# An antibody Fv against a MafI family immunity protein

We begin with an antibody Fv sitting against a MafI family immunity protein from a viral metagenome.

Target sequence: MKVTNTDLLKNRYKYSIDILEQNIVENHLDEKILLATQKLTPEFCVKYILDLDIEGGGEESYIFDVCYILGFQKHITEKELMDLIST

Starting design: VH: EVQLVQSGAEVKKPGESLKISCKGSGYGSTVRNIGWVRQMPGKGLEWMGDIFIALSDEYYSEKFKVQVTISADKSISTAYLQWSSLKASDTAMYYCARDKRIINARLRYWGQGTLVTVSS VL: DIVMTQTPLSLSVTPGQPASISCRSSQSLENSKGRSLLHWYLQKPGQSPQLLIYEASYQFEGVPDRFSGSGSGTDFTLKISRVEAEDVGVYYCMQGISRNLTFGQGTKVEIK

Computed backbone of the complex, before any changes:
Amino acid sequence: MKVTNTDLLKNRYKYSIDILEQNIVENHLDEKILLATQKLTPEFCVKYILDLDIEGGGEESYIFDVCYILGFQKHITEKELMDLIST
Amino acid sequence: EVQLVQSGAEVKKPGESLKISCKGSGYGSTVRNIGWVRQMPGKGLEWMGDIFIALSDEYYSEKFKVQVTISADKSISTAYLQWSSLKASDTAMYYCARDKRIINARLRYWGQGTLVTVSS
Amino acid sequence: DIVMTQTPLSLSVTPGQPASISCRSSQSLENSKGRSLLHWYLQKPGQSPQLLIYEASYQFEGVPDRFSGSGSGTDFTLKISRVEAEDVGVYYCMQGISRNLTFGQGTKVEIK
């Protein structure tokens, strides 16, 4: 199923994680639009959205930290995200 | 700074198995997407696939998906590339390289390479 | 898969002269934010590839100013304003827009 950023903006909480994962790279789904419109999982957020800027020197903003994600995804706990980051 | 350290060079015979490693270090090393790149002698670079270490989520280029196994051990921030039965045509240099994220991929940092030689 | 085509495949340059390498993709490398996900690497003899230019035109840290990149969409160029002996090696373009990453064939740059 093809999903675009326009579809995300029109359809809040509509798409399953599997569908979003099939489209995020190939259809260039925007991280902020995903966070604002869809119900995501901790795993999806850590894999595709989280940016800890641990490599340094990025030209891109690394606004997608843990606090930013939790601000949009109220069903996700800090512990869930930190457990995936920690080993 | 996170570094990628690969296991040492290997000399093998056809039909033998092999598992080579790529270890990341530093904070957040498990939330990395580690890719594998093959370079056959005198040839160019070929992306083979990658793995998101924290979740052990592997992805394969279609060419390589039946030839190799990509895996990870999250506890030691290590990715693996594995053959069940080596062929002479597997003789190559194998690099690991790190993406910042899967979206808008950029292979910023590379391991030192692992030379695999498969000969009778 | 996105096909990446480099020209020339081999280039012999007198020291101090400019060099130019072309990379063409089978489809647009532009993402939804207008950034071109085309990257240039240099593999010096006996070394791992190293990132030179990312997103078509941005120099990676520590890369000399004589390296510059340009282009958008499907057509990209790497330029070396004055080739030095340390610049010999094989240059690769790579696209990062697709889940399946692909490289160009490589351009071998030699002195003389």
């Amino acid at each position: 199923m093809k999903v675009t950023n326009t579809d995300l903006l029109k359809n809040r909480y509509k798409y399953s994680i599997d569908i979003l994962e099939q489209n995020i790279v190939e259809n260039h789904l925007d991280e902020k639009i995903l966070l604002a419109t869809q119900k995501l999982t901790p795993e999806f957020c850590v894999k595709y959205i989280l940016d800890l800027d641990i490599e340094g020197g990025g030209e891109e903003s690394y606004i997608f930290d843990v606090c930013y994600i939790l601000g949009f995804q109220k069903h996700i706990t800090e512990k869930e995200l930190m457990d995936l980051i920690s080993t | 700074e996170v570094q990628l350290v690969q296991s040492g060079a290997e000399v093998k015979k056809p039909g033998e198995s092999l598992k080579i490693s790529c270890k990341g270090s530093g904070y957040g090393s498990t939330v990395r997407n580690i890719g594998w790149v093959r370079q056959m002698p005198g040839k160019g670079l070929e992306w083979m696939g990658d793995i998101f270490i924290a979740l052990s989520d592997e992805y394969y280029s279609e060419k390589f998906k039946v030839q190799v196994t990509i895996s990870a051990d999250k506890s030691i921030s290590t990715a693996y590339l594995q053959w069940s039965s080596l062929k002479a045509s597997d003789t190559a240099m194998y690099y690991c390289a790190r993406d910042k994220r899967i979206i808008n991929a950029r292979l910023r940092y590379w391991g030192q390479g692992t030379l695999v030689t498969v000969s009778s | 898969d996105i096909v990446m085509t480099q020209t020339p495949l081999s280039l012999s340059v007198t020291p101090g002269q400019p060099a130019s390498i072309s990379c063409r993709s089978s489809q647009s490398l532009e993402n939804s934010k207008g950034r071109s996900l085309l990257h240039w690497y240099l593999q010096k003899p006996g070394q791992s590839p190293q990132l030179l230019i990312y997103e078509a035109s941005y120099q990676f840290e520590g890369v000399p100013d004589r390296f510059s990149g340009s282009g958008s969409g499907t057509d990209f160029t790497l330029k070396i304003s004055r080739v030095e002996a340390e610049d010999v090696g094989v240059y690769y373009c790579m696209q990062g827009i697709s889940r399946n990453l692909t490289f160009g064939q490589g351009t071998k740059v030699e002195i003389k």

Every structure and binding effect here is computed, not measured. Binder residues carry HC or LC for heavy or light chain, unprefixed residues are the target's, and numbering runs sequentially along each chain.

The third HC loop lays basic side chains against the target's acidic E31, D51 and E55. The other HC loops cover V46, K47, L52 and I85, while the LC meets the region around H28. Each candidate edits the best design so far, the incumbent.

## The aromatic contacts and the acidic loop

We start with HC Y27W and HC F52V. Predicted binding falls far behind the incumbent's. HC Y27 originally rests on L52, and HC F52 on V46 and K47. The candidate cannot be placed reliably, so we cannot tell whether enlarging one ring or removing the other is responsible.

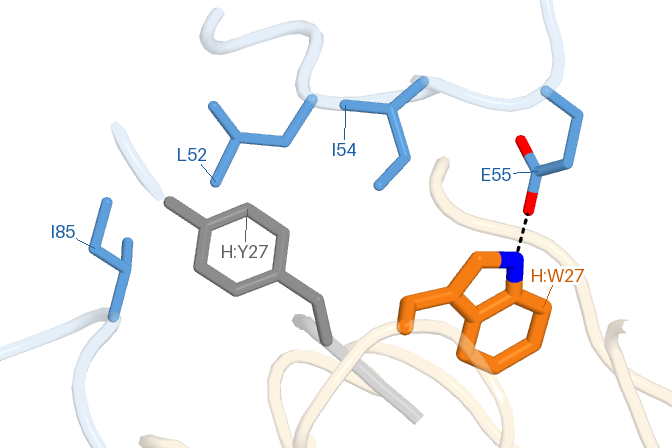
HC Y27W near target L52 and I85, with the old side chain gray, the new one orange and target residues blue. Dashes in these pictures mark polar contacts in a single prediction; the text follows the consensus of the predictions, so the two can differ.

Next come HC K100Y, LC R35K and LC I97M. Modelled with the target, this candidate seems a weaker binder. The tyrosine trades a salt bridge to D51 for a hydrogen bond and packing, LC K35 lacks the arginine's bridge to E60, and LC M97 still lies against H28. Lost charge pairing may be the cost.

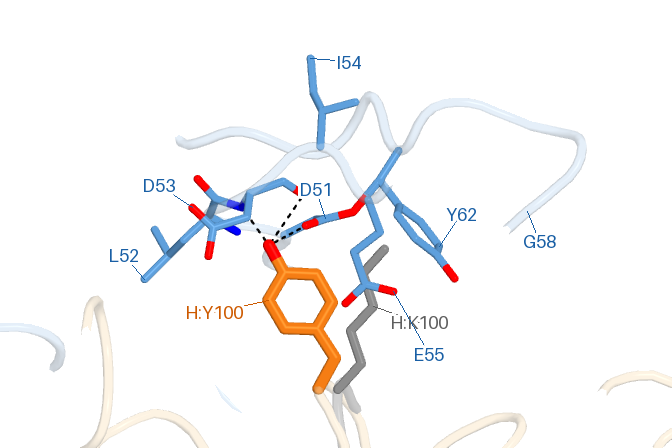
HC K100Y beside target D51, D53 and E55.

## Around H28 and E31

Now take HC N33S, HC D99L and LC I97Y. Binding after these edits is predicted to be stronger, and they carry forward. Where isoleucine only packs against H28, LC Y97 also hydrogen-bonds to it. Neither HC position holds a steady contact before or after, though HC R101 gains a salt bridge to D51. The tyrosine offers a direct explanation, but the others could help by shaping loops.

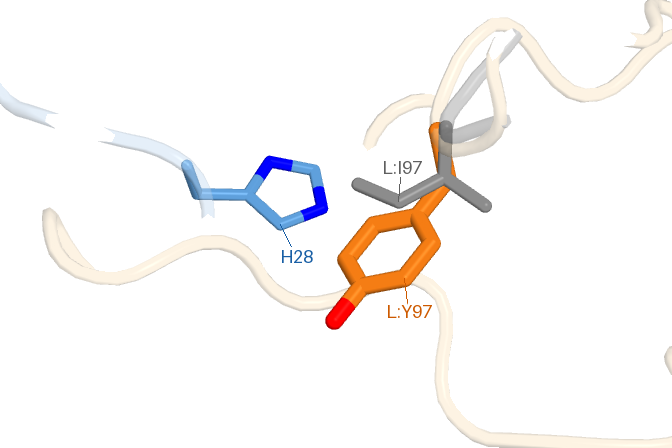
LC I97Y beside target H28.

With HC V31M, HC F52K and LC K33H, computed binding trails the incumbent's by a wide margin. In the incumbent, HC V31 touches I85, HC F52 covers V46 and K47, and LC K33 pairs with D30, E31 and E60. No dependable pose emerges afterwards. Plausibly, lysine is repelled by K47, and a mostly neutral histidine serves three acids poorly.

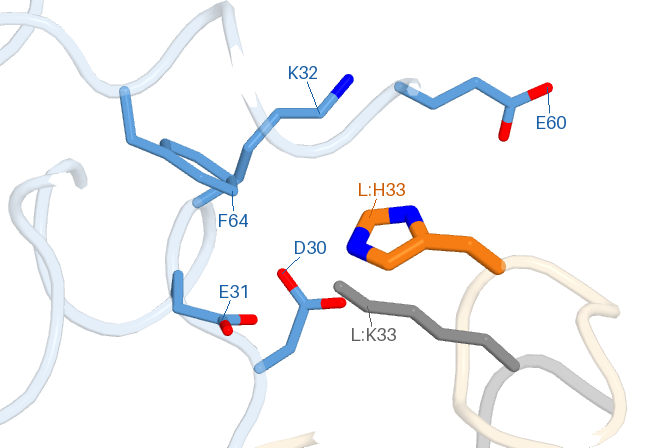
LC K33H near target D30, E31 and E60.

The HC G28N and LC S32N candidate seems no different in the modelled complex, so the incumbent stays. HC N28 settles against L52, which glycine only grazes. LC N32 swaps serine's hydrogen bond to the H28 backbone for packing on that residue. Small gains and losses may cancel.

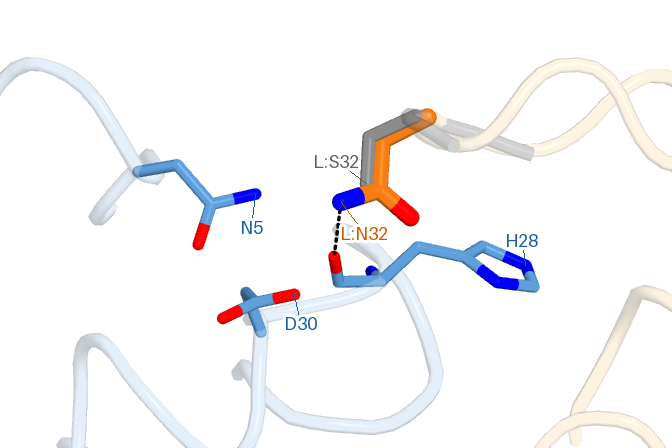
LC S32N near target N5, H28 and D30.

After HC R101W, LC N31G and LC L37M, expected binding is weaker. HC R101 bridges E31 and D51 and hydrogen-bonds to the I49 backbone; tryptophan keeps only the packing on D51. LC G31 gives up contact with H28, which LC position 37 skims either way. A neutral ring probably suits this acidic spot less well.

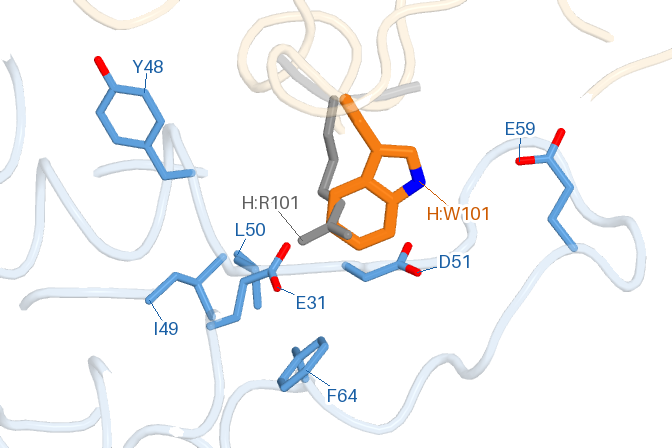
HC R101W among target E31, I49 and D51.

Now LC S32N returns, with LC R35K. Predicted binding surpasses the incumbent's, and both edits stay. LC N32 again exchanges the backbone bond for packing on H28, but also hydrogen-bonds to D30. LC R35 only brushes G57, and the lysine holds no contact. The D30 bond may help, but two salt bridges disappear elsewhere, so the contacts explain this only partly.

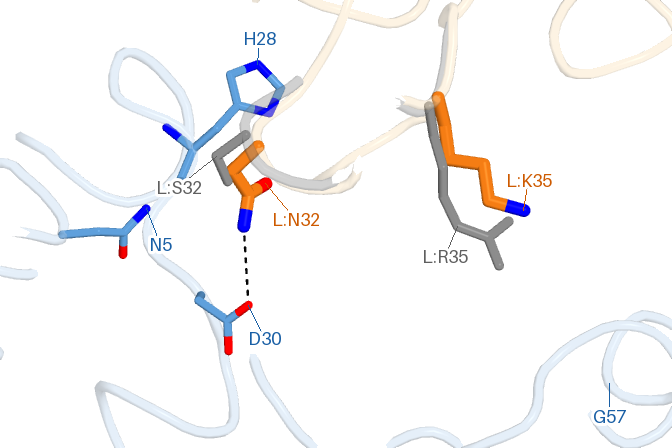
LC S32N and LC R35K with target H28, D30 and G57.

## The periphery and the patch around D53

Consider HC A105R with LC Q59R. In the model, this candidate appears to bind more weakly. Neither position engages the target before or after. Elsewhere, HC N104 loses a hydrogen bond to H28 while HC R101 gains one to I49, leaving no clear explanation.

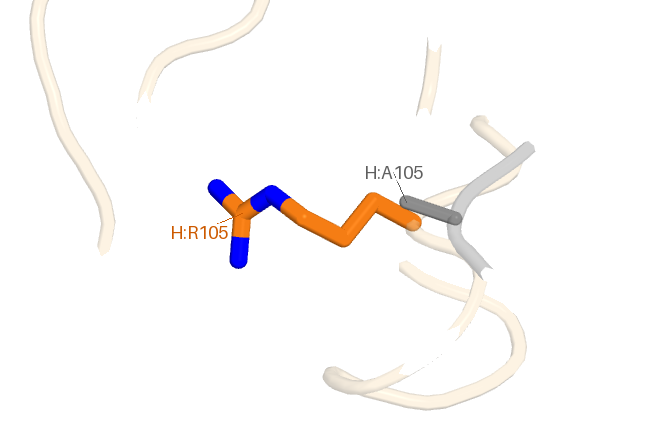
HC A105R, with no target residue close enough to draw.

Binding after HC R32H and HC L55R is computed to be weaker. The histidine loses arginine's contact with D53. HC L55 lies against E43 and K47; its replacement keeps E43 and pairs with E21, but brings positive charge close to K47. That repulsion, or the lost D53 contact, may outweigh the new bridge.

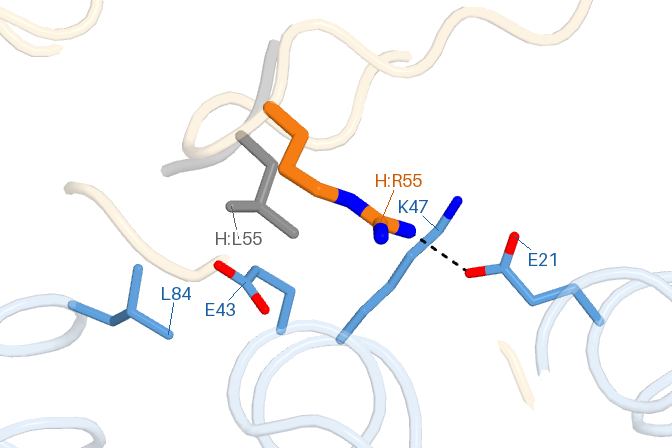
HC L55R near target E21, E43 and K47.

Next are HC R32D, HC R108F and LC R99Q. Modelled binding falls short of the incumbent's. HC D32 puts an acid beside D53. HC F108 spreads over D53, E55 and G56 but forfeits the salt bridge to E55. LC Q99 keeps V25 and loses a hydrogen bond to E26. Removing three arginines likely worsens the match to this acidic surface.

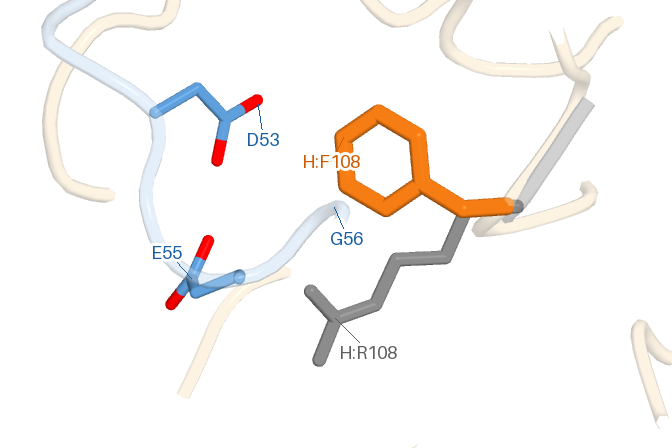
HC R108F against target D53, E55 and G56.

## The hydrophobic contacts

The HC V31D and HC Y109K candidate, modelled in complex, looks a weaker binder. HC V31 nestles against V46 and I85, and HC Y109 against E55; neither replacement keeps a steady contact. Aspartate probably fits the nonpolar patch poorly, and positive charge alone does not secure a contact with E55.

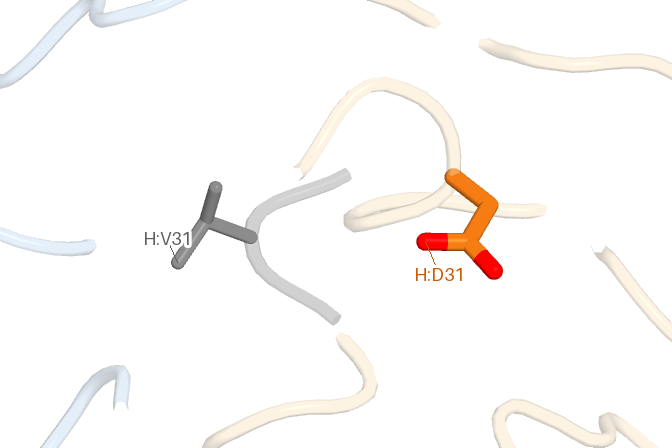
HC V31D, with the old binder laid onto the new pose and no target residue close enough to draw.

After HC I103V and LC N31M, predicted binding is about the same, and neither edit is kept. Valine still reaches I24, and methionine takes over asparagine's packing on H28. Preserved packing may explain the tolerance, although nearby hydrogen bonds rearrange.

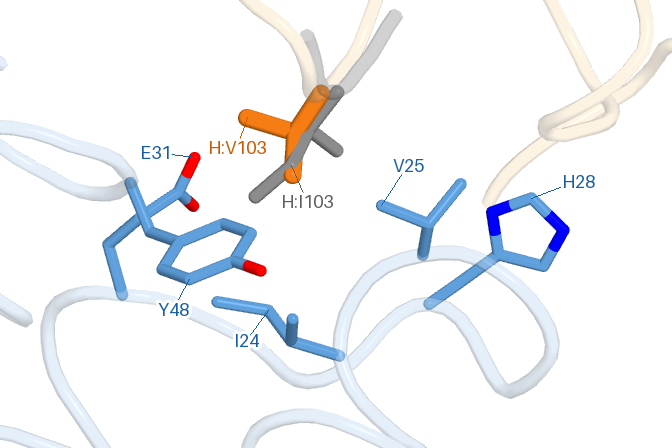
HC I103V near target I24, E31 and Y48.

Now we have HC L55F with HC A105R. Computed binding exceeds the incumbent's, so this candidate takes over. Phenylalanine retains leucine's contacts with E43 and K47 and extends to L84, while HC R105 just grazes V25. The pose shifts, and HC R98 switches its salt bridge from E55 to D53. The larger nonpolar surface is a plausible contributor, though neither edit is tested alone.

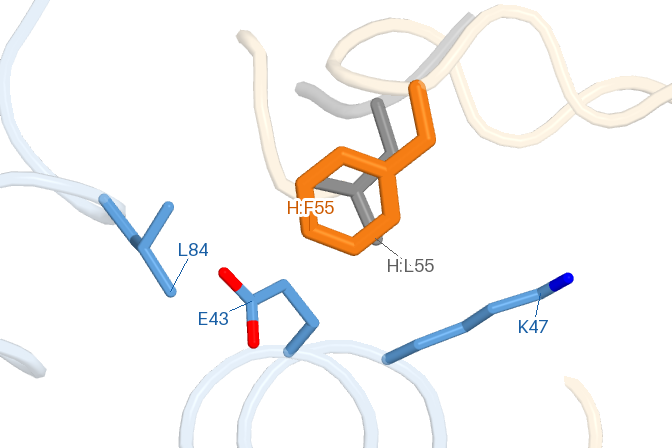
HC L55F with target E43, K47 and L84.

## The target's C terminus and its E55 loop

The candidate with HC T30N and LC L37H seems to bind much as before in the model, and the incumbent remains. HC N30 rests on T87, where threonine only skims L84, I85 and T87. LC H37 loses a glancing touch on H28. Both positions appear marginal.

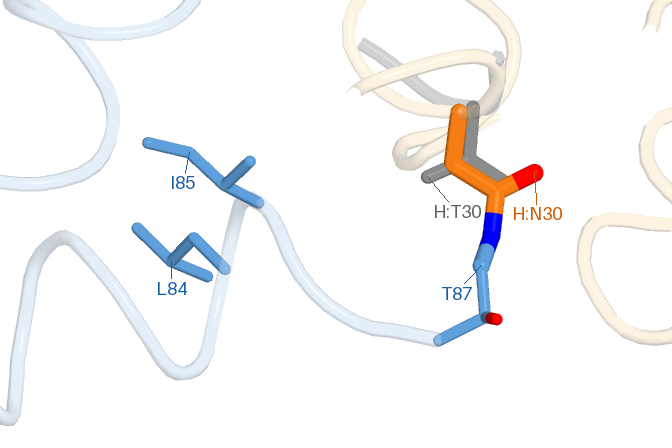
HC T30N near target L84, I85 and T87.

After HC K100Y and HC R106S, binding is expected to be weaker. HC K100 bridges D51 and E55 and bonds to the D53 backbone; tyrosine offers just a hydrogen bond to D51. Serine also removes HC R106's bridge to E55. Both candidates carrying HC K100Y lose ground, suggesting that charge matters here, although neither isolates it.

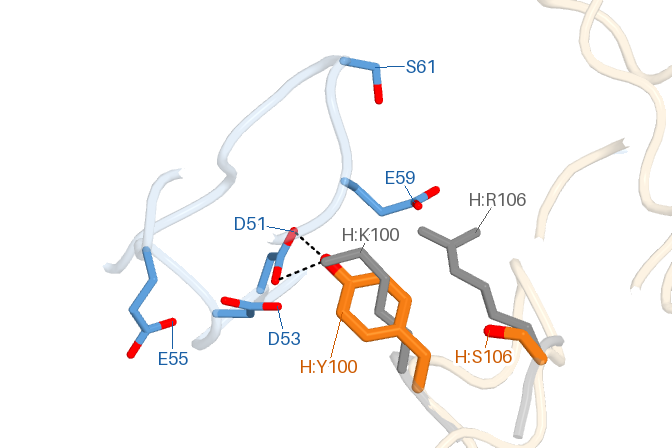
HC K100Y and HC R106S near target D51, D53 and E55.

## The whole interface

The best design combines HC N33S, HC L55F, HC D99L and HC A105R with LC S32N, LC R35K and LC I97Y. Its predicted binding is far stronger than the starting design's, and its interface is confidently modelled.

Final design: VH: EVQLVQSGAEVKKPGESLKISCKGSGYGSTVRSIGWVRQMPGKGLEWMGDIFIAFSDEYYSEKFKVQVTISADKSISTAYLQWSSLKASDTAMYYCARLKRIINRRLRYWGQGTLVTVSS VL: DIVMTQTPLSLSVTPGQPASISCRSSQSLENNKGKSLLHWYLQKPGQSPQLLIYEASYQFEGVPDRFSGSGSGTDFTLKISRVEAEDVGVYYCMQGYSRNLTFGQGTKVEIK

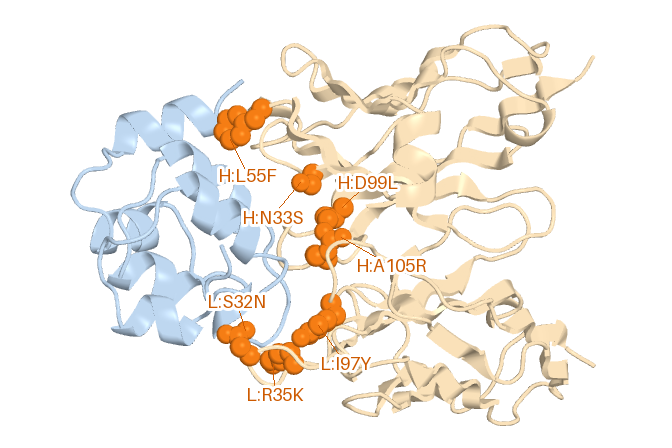
The final complex, with the target pale blue, the binder pale orange and side chains that differ from the start as orange spheres.

So what does this target want? Because the edits come in groups, individual preferences are inferences. The predictions favor basic side chains at HC R32, HC K100, HC R101, HC R106, HC R108 and LC K33, facing E31, D51, D53, E55 and E60. They favor nonpolar packing from HC V31, HC F52 and HC F55 around V46, K47, L84 and I85, and hydrogen-bonding residues, LC Y97 and LC N32, beside H28 and D30. They argue against trading salt bridges for aromatic rings, putting an acid beside D53, or introducing charge at those nonpolar positions.